The binder covered a largely helical surface of the phage XkdN-like protein, where exposed nonpolar side chains lay among charged and polar ones. The starting design was a 92-residue minibinder. All structures and outcomes described here were computed, and no affinity was measured.

Target sequence: MKNITVEMLLENSKKIEKKDTVKVKVEELNGAVLELEVLNRMEILDILSSNSTDKDSELIYTAGKIFKDEKLITKLGCQMNPIEVVPKVLSQSTIVNISELLMKKAGWNEKFTVEEVVEEIKN

Starting binder sequence: SEEEEERREEIKRRLEELYEEFELSLEGGGEPDEEDAEIFSRLISKIVRSFDSIEALELFLEGFEKFIKENPDATAFDAILAAYKEARAARQ

Backbone model:
């Protein structure tokens, strides 16, 4: 057992800065792969508490870099509300299924634990 | 309507009561405190106002309560997600 070092913290900081992603095979698009950022719990809650009428599409738009492509948005006429790109390119059932996956991934799945070290034993 | 606003306030208060009654934590891993309760209260106020229909909001409350009763270690975050899924399913 060794004490934590600055080098350990700096190395771990790089892992934390790296945003997790998930890849989803989309049957509607013949099994093509969609890459999405894993949203944290506060990002999910912010979207759920928004005034958006389509929170599922907002989750997907936020997580998916491909939906922010300016040519895609322009071609679909969504400049005033870019989130609308999502329901224009994905069916509602696909949107719900991806939204539920993003919510599940944001759930508490902590694999790392902390434990108190007790070094002394009274005789 | 005025009746709908009164019901929204009632549902908000019931959600706050459930949070306190079941001693929930917002995200887990921490100790419940007054700051977390205030954060929950502000969050749930926004969520309650975000629903277009009282019917969906009633199902949100039902889903929230059912989830925390069935899952004694649940966080408020998990309960909100379960409640949202319940409310969305009814609107389809």

In the starting model, helix 2 of the binder placed L43 against target L45, and K46 and I47 against target S49. Binder helix 4 laid F77, I80, L81 and Y84 across a patch that included target L45, L48, M103 and A106. Binder Y84 also hydrogen-bonded to target D56, and binder R88 formed salt bridges with target D56 and E100. Each mutant was made from the best design so far, called the incumbent, and compared with it. All substitutions were in the binder.

## Mutant 1: E27Q and L81I

With E27Q and L81I together, predicted binding improved. In a binder loop, Q27 kept the backbone hydrogen bond that E27 had made to target R41 and added packing against target R41 and M42. On helix 4, I81 touched target M103, as L81 had. Elsewhere, binder Y84 lost contact with target M103, and binder R88 with target V96. The neutral amide may have settled more readily beside the methionine, but neither substitution was tested alone. Both were carried forward.

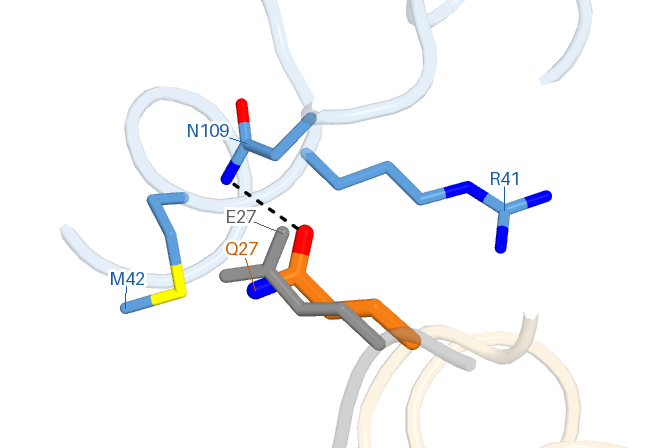
E27Q is shown with target R41, M42 and N109; in the close-ups, the old side chain is gray, the new one orange and target residues blue. These views use one predicted model apiece and draw its polar contacts as dashes; a bond that most other predictions lack is treated as absent in the text.

## Mutant 2: Y84F

After Y84F, the binder was predicted to lose affinity relative to the incumbent. On helix 4, Y84 had packed against target L48, K55 and D56 and hydrogen-bonded to D56. Phenylalanine retained the first two contacts but no longer engaged the aspartate, while binder Q27 gained a contact with target W108. Since the two rings differ only by a hydroxyl, the missing hydrogen bond was the likely cost. Y84 was retained.

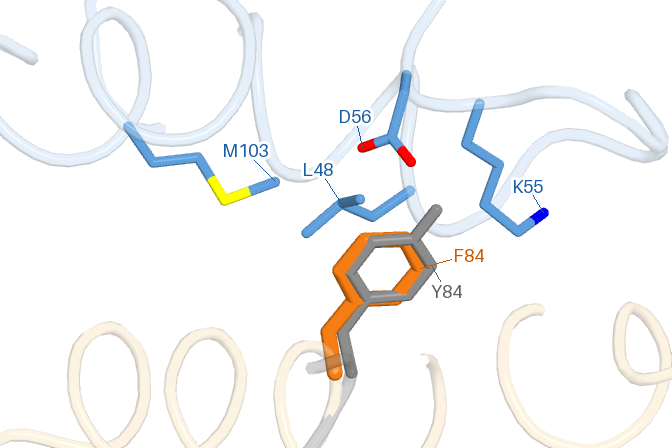
Y84F is shown with target L48, K55, D56 and M103.

## Mutant 3: L43Y

The L43Y mutant's computed affinity was higher than the incumbent's. On helix 2, leucine had reached only target L45. Tyrosine packed against target M42, L45 and D46 and formed a hydrogen bond with D46. It appeared to suit this mixed surface, with a ring to cover the nonpolar side chains and a hydroxyl for the adjacent carboxylate. The mutant became the incumbent.

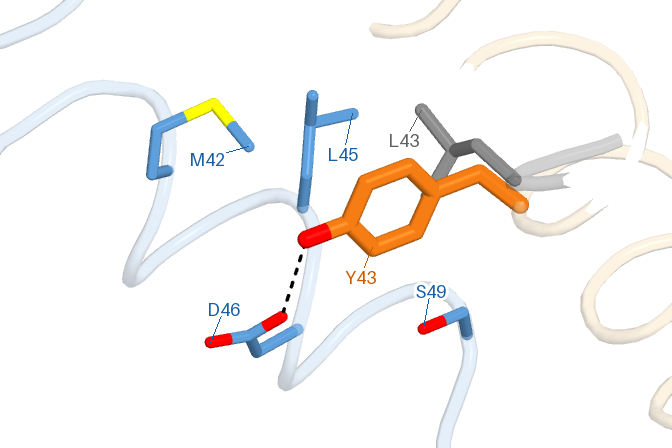
L43Y is shown with target M42, L45, D46 and S49.

## Mutant 4: Y84M

Y84M worsened predicted binding sharply. Of the tyrosine's contacts with target L48, K55, D56 and M103, methionine kept only L48, and the hydrogen bond to D56 disappeared. The loss was larger than with phenylalanine, suggesting that the broad aromatic ring contributed in addition to the hydroxyl. The substitution was discarded.

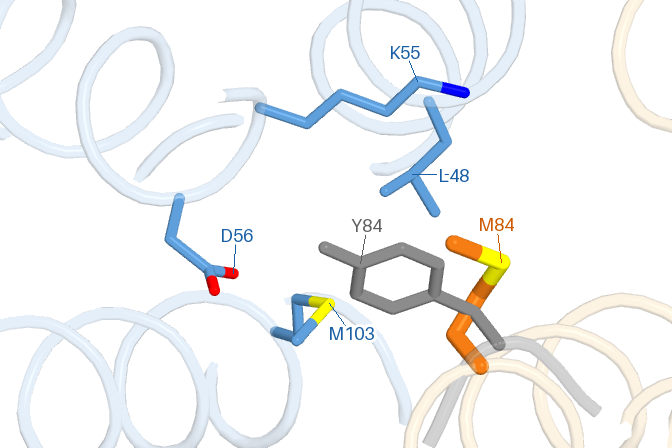
Y84M is shown with target L48, K55, D56 and M103.

## Mutant 5: K46R

After K46R, expected affinity was about level with the incumbent's. On helix 2, arginine preserved the lysine's packing against target S49 and added a salt bridge to target D46. The extra ion pair brought no clear benefit, perhaps because charges near solvent are already well stabilized by water. K46 stayed.

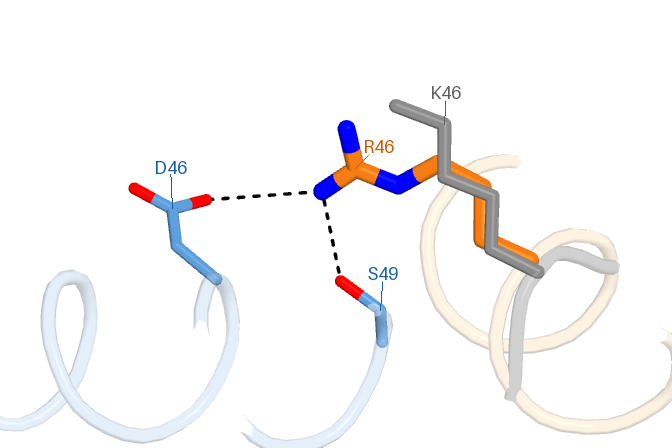
K46R is shown with target D46 and S49.

## Mutant 6: D78R

The D78R mutant appeared, by prediction, to bind about as well as the incumbent. D78, on helix 4, had only grazed target R41, and the arginine made no consistent contact with the target. Tolerance of a charge reversal suggested that this position contributed little. The substitution was not adopted.

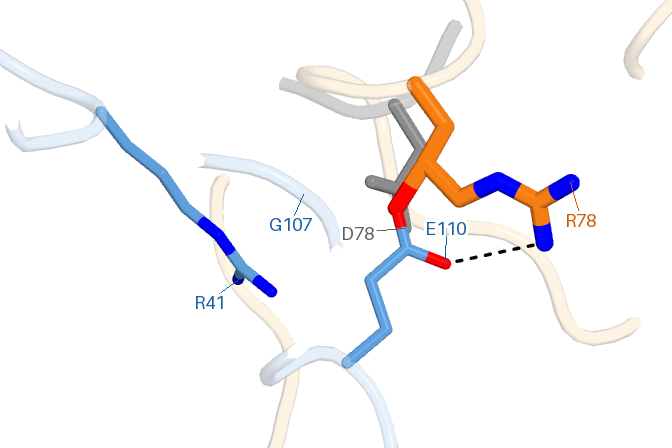
D78R is shown with target R41, G107 and E110.

## Mutant 7: I47T

Predicted binding held steady with I47T. Both side chains packed against target S49 from helix 2. Threonine is branched like isoleucine but smaller and more polar, and contact with a serine apparently did not require the larger hydrocarbon. The incumbent kept I47.

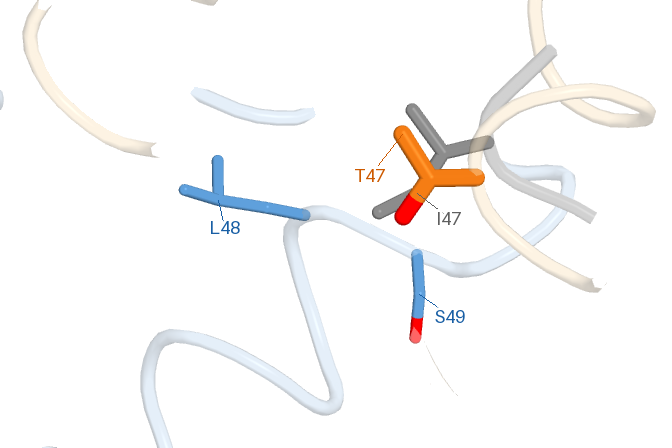
I47T is shown with target L48 and S49.

## Mutant 8: K46Y and T75W

After K46Y and T75W, the binder showed a large predicted loss of affinity. K46 had rested against target S49, and T75, in a binder loop, had made only marginal contact with target R41. The mutant could not be placed on the target with confidence, so no new contacts could be assigned. Either bulky ring might have disturbed the fit, and the pair did not reveal which. Neither was kept.

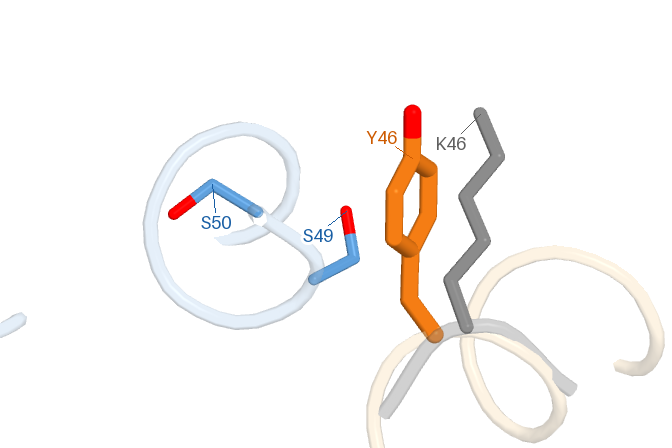
K46Y is shown with target S49 and S50, with the mutant superimposed on the earlier design's pose.

## Mutant 9: S50N

The modelled affinity of the S50N mutant exceeded that of the incumbent. On helix 2, binder S50 had hydrogen-bonded to target K55. The asparagine instead bonded to the backbone of target S49 and packed against the target's loop residues S50 and N51. Its longer amide side chain seemed a better match for this polar stretch, where the helix gave way to a loop. S50N was carried forward.

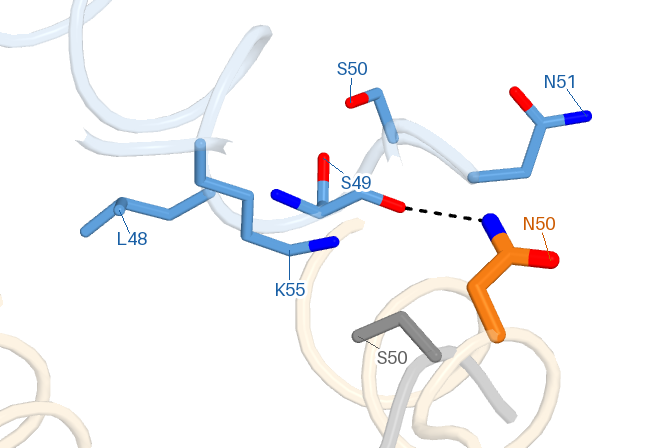
Binder S50N is shown with target L48, S49, S50, N51 and K55.

## Mutant 10: R88Y

Predicted binding fell steeply with R88Y. From helix 4, arginine had formed salt bridges with target D56 and E100, whereas tyrosine made no lasting target contact. Binder F77 also lost its packing on target A106, and binder Y84 its packing on target D56. A new salt bridge between binder D78 and target R41 did not make up the difference. The acidic pair probably called for a long, positively charged partner, and R88 was retained.

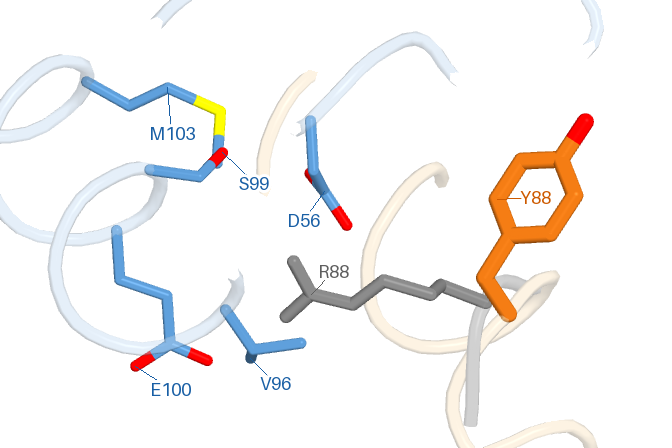
R88Y is shown with target D56, V96, S99, E100 and M103.

## Mutant 11: Y43R

After Y43R, computed affinity dropped far below the incumbent's. Arginine formed a salt bridge with target D46 but gave up the tyrosine's packing on target M42, L45 and D46. Binder L26 lost contact with target M42, and binder D36 lost its salt bridge to target K111, although binder D78 gained one to target R41. Taken with the leucine result, this suggested that position 43 needed nonpolar coverage, which pairing with the aspartate could supplement but not replace. Y43 remained.

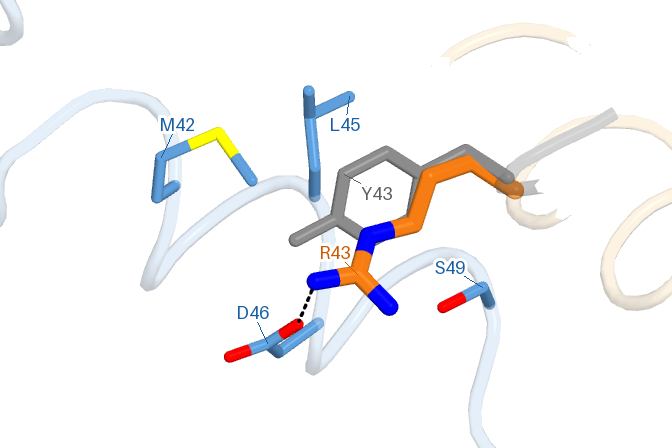
Y43R is shown with target M42, L45, D46 and S49.

## Mutant 12: F77V

The F77V mutant's predicted affinity was much lower than the incumbent's. From helix 4, phenylalanine had spanned target R41, I44, L45 and A106, while valine reached only R41. Binder I81, K85 and R88 gained contacts with target I44, M103 and D56, respectively, but binder L26, Q27 and D36 lost theirs with target M42, W108 and K111. Valine was probably too small to fill this largely hydrophobic site, and it was not kept.

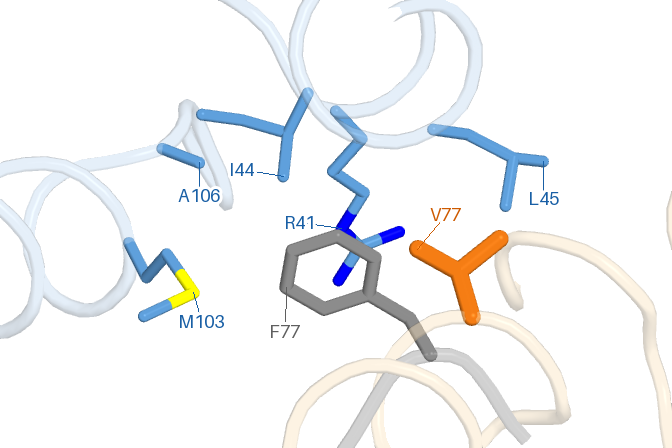
F77V is shown with target R41, I44, L45, M103 and A106.

## Mutant 13: K46F

K46F made predicted binding far worse. Lysine had packed against target S49, but the phenylalanine mutant gave no reliable bound arrangement, so contacts could not explain the loss. With arginine tolerated, the position seemed to prefer a flexible, charged side chain to a rigid ring. This made K46Y a plausible cause of the earlier double mutant's loss, without clearing T75W. K46 was again retained.

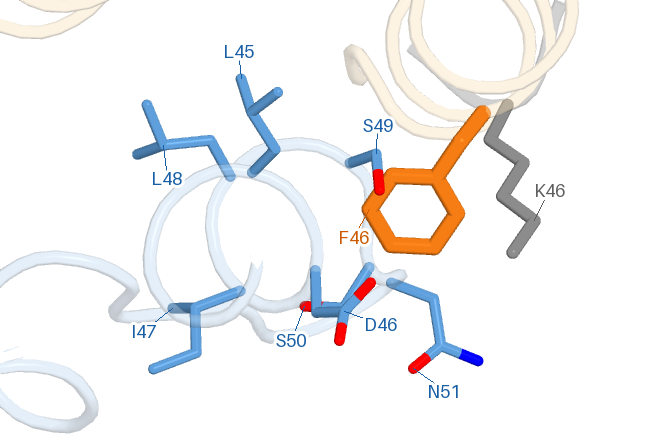
K46F is shown with target L45, D46, I47, L48, S49, S50 and N51, with the mutant superimposed on the earlier design's pose.

## Mutant 14: Q27L

After Q27L, the binder was expected to roughly match the incumbent in affinity. In the incumbent, loop residue Q27 packed against target M42, W108 and N109 and hydrogen-bonded to the N109 backbone. Leucine packed against target R41 and M42 only, but preserved the backbone hydrogen bond to R41. The contacts of binder L26 with target M42 and binder D36 with target K111 were lost, while binder R88 regained target V96. The glutamine's amide thus appeared dispensable, though Q27 stayed.

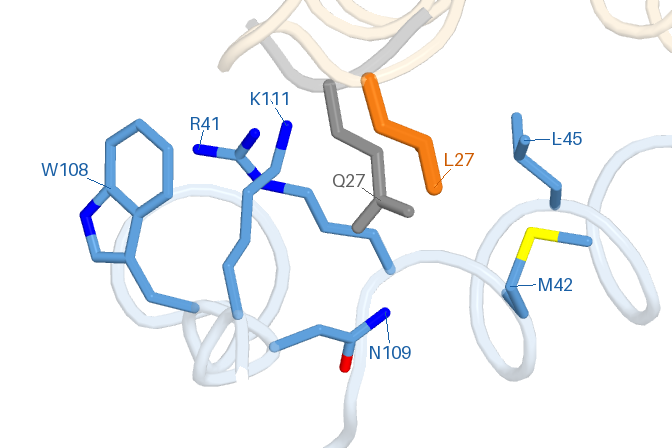
Q27L is shown with target R41, M42, L45, W108, N109 and K111.

## Mutant 15: I81T

The I81T mutant's modelled affinity was about the same as the incumbent's. Threonine preserved the contact from helix 4 to target M103, and binder R88 picked up target V96. A smaller branched side chain seemed sufficient here. The incumbent was unchanged.

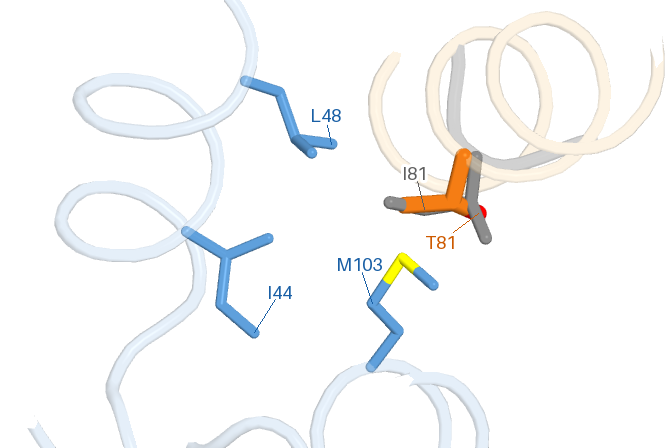
I81T is shown with target I44, L48 and M103.

## Mutant 16: F77L

Predicted binding declined markedly with F77L. Leucine held on to target R41 and L45 but missed I44 and A106. Binder Q27 lost its backbone hydrogen bond to target R41 and binder L26 its contact with target M42, while binder K85 gained target M103. As with valine, hydrophobic character alone seemed insufficient without the reach and flat face of the ring. F77 was retained.

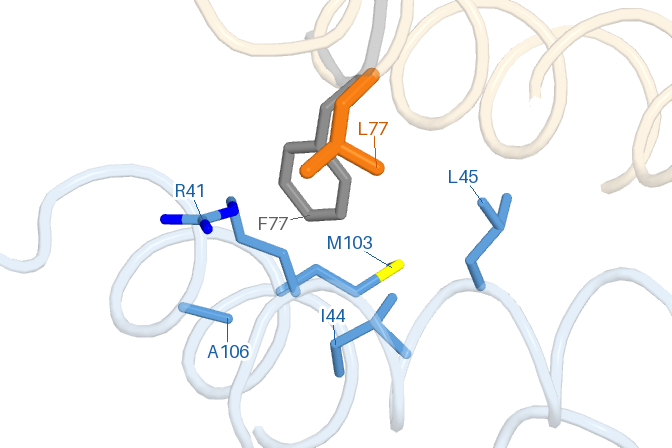
F77L is shown with target R41, I44, L45, M103 and A106.

## The final design

The best design was mutant 9, carrying E27Q, L43Y, S50N and L81I. Its interface was modelled with confidence, and its predicted binding was far better than that of the starting design.

Final binder sequence: SEEEEERREEIKRRLEELYEEFELSLQGGGEPDEEDAEIFSRYISKIVRNFDSIEALELFLEGFEKFIKENPDATAFDAIIAAYKEARAARQ

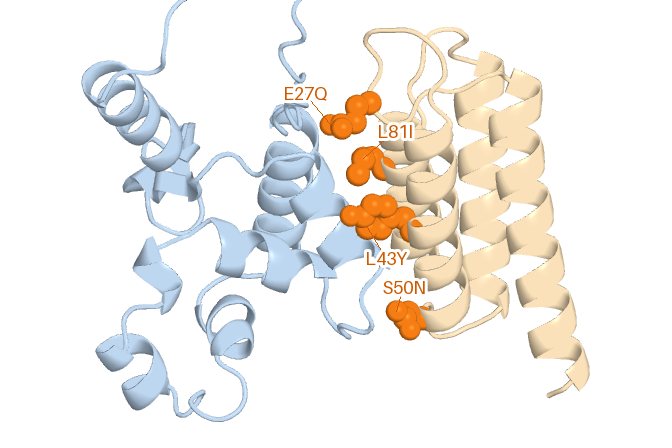
The whole final complex is shown with the target pale blue, the binder pale orange and side chains that differ from the start as orange spheres.

## What the predictions favored

The predictions favored an interface carried by three aromatic binder residues and an arginine. F77 covered the patch at target I44, L45 and A106, where smaller aliphatic side chains fared much worse. Y43 and Y84 each combined ring packing with a hydrogen bond to a target aspartate, D46 and D56 respectively. R88 supplied positive charge between target D56 and E100.

Around this core, the models preferred asparagine to serine at binder position 50 and accepted lysine or arginine at 46. Binder positions 27, 47, 78 and 81 tolerated the alternatives tried. The changes to avoid were an aromatic ring at binder position 46, removal of the hydroxyl or ring at 84, a smaller side chain at 77, loss of the charge at 88, and trading the packing at 43 for a salt bridge.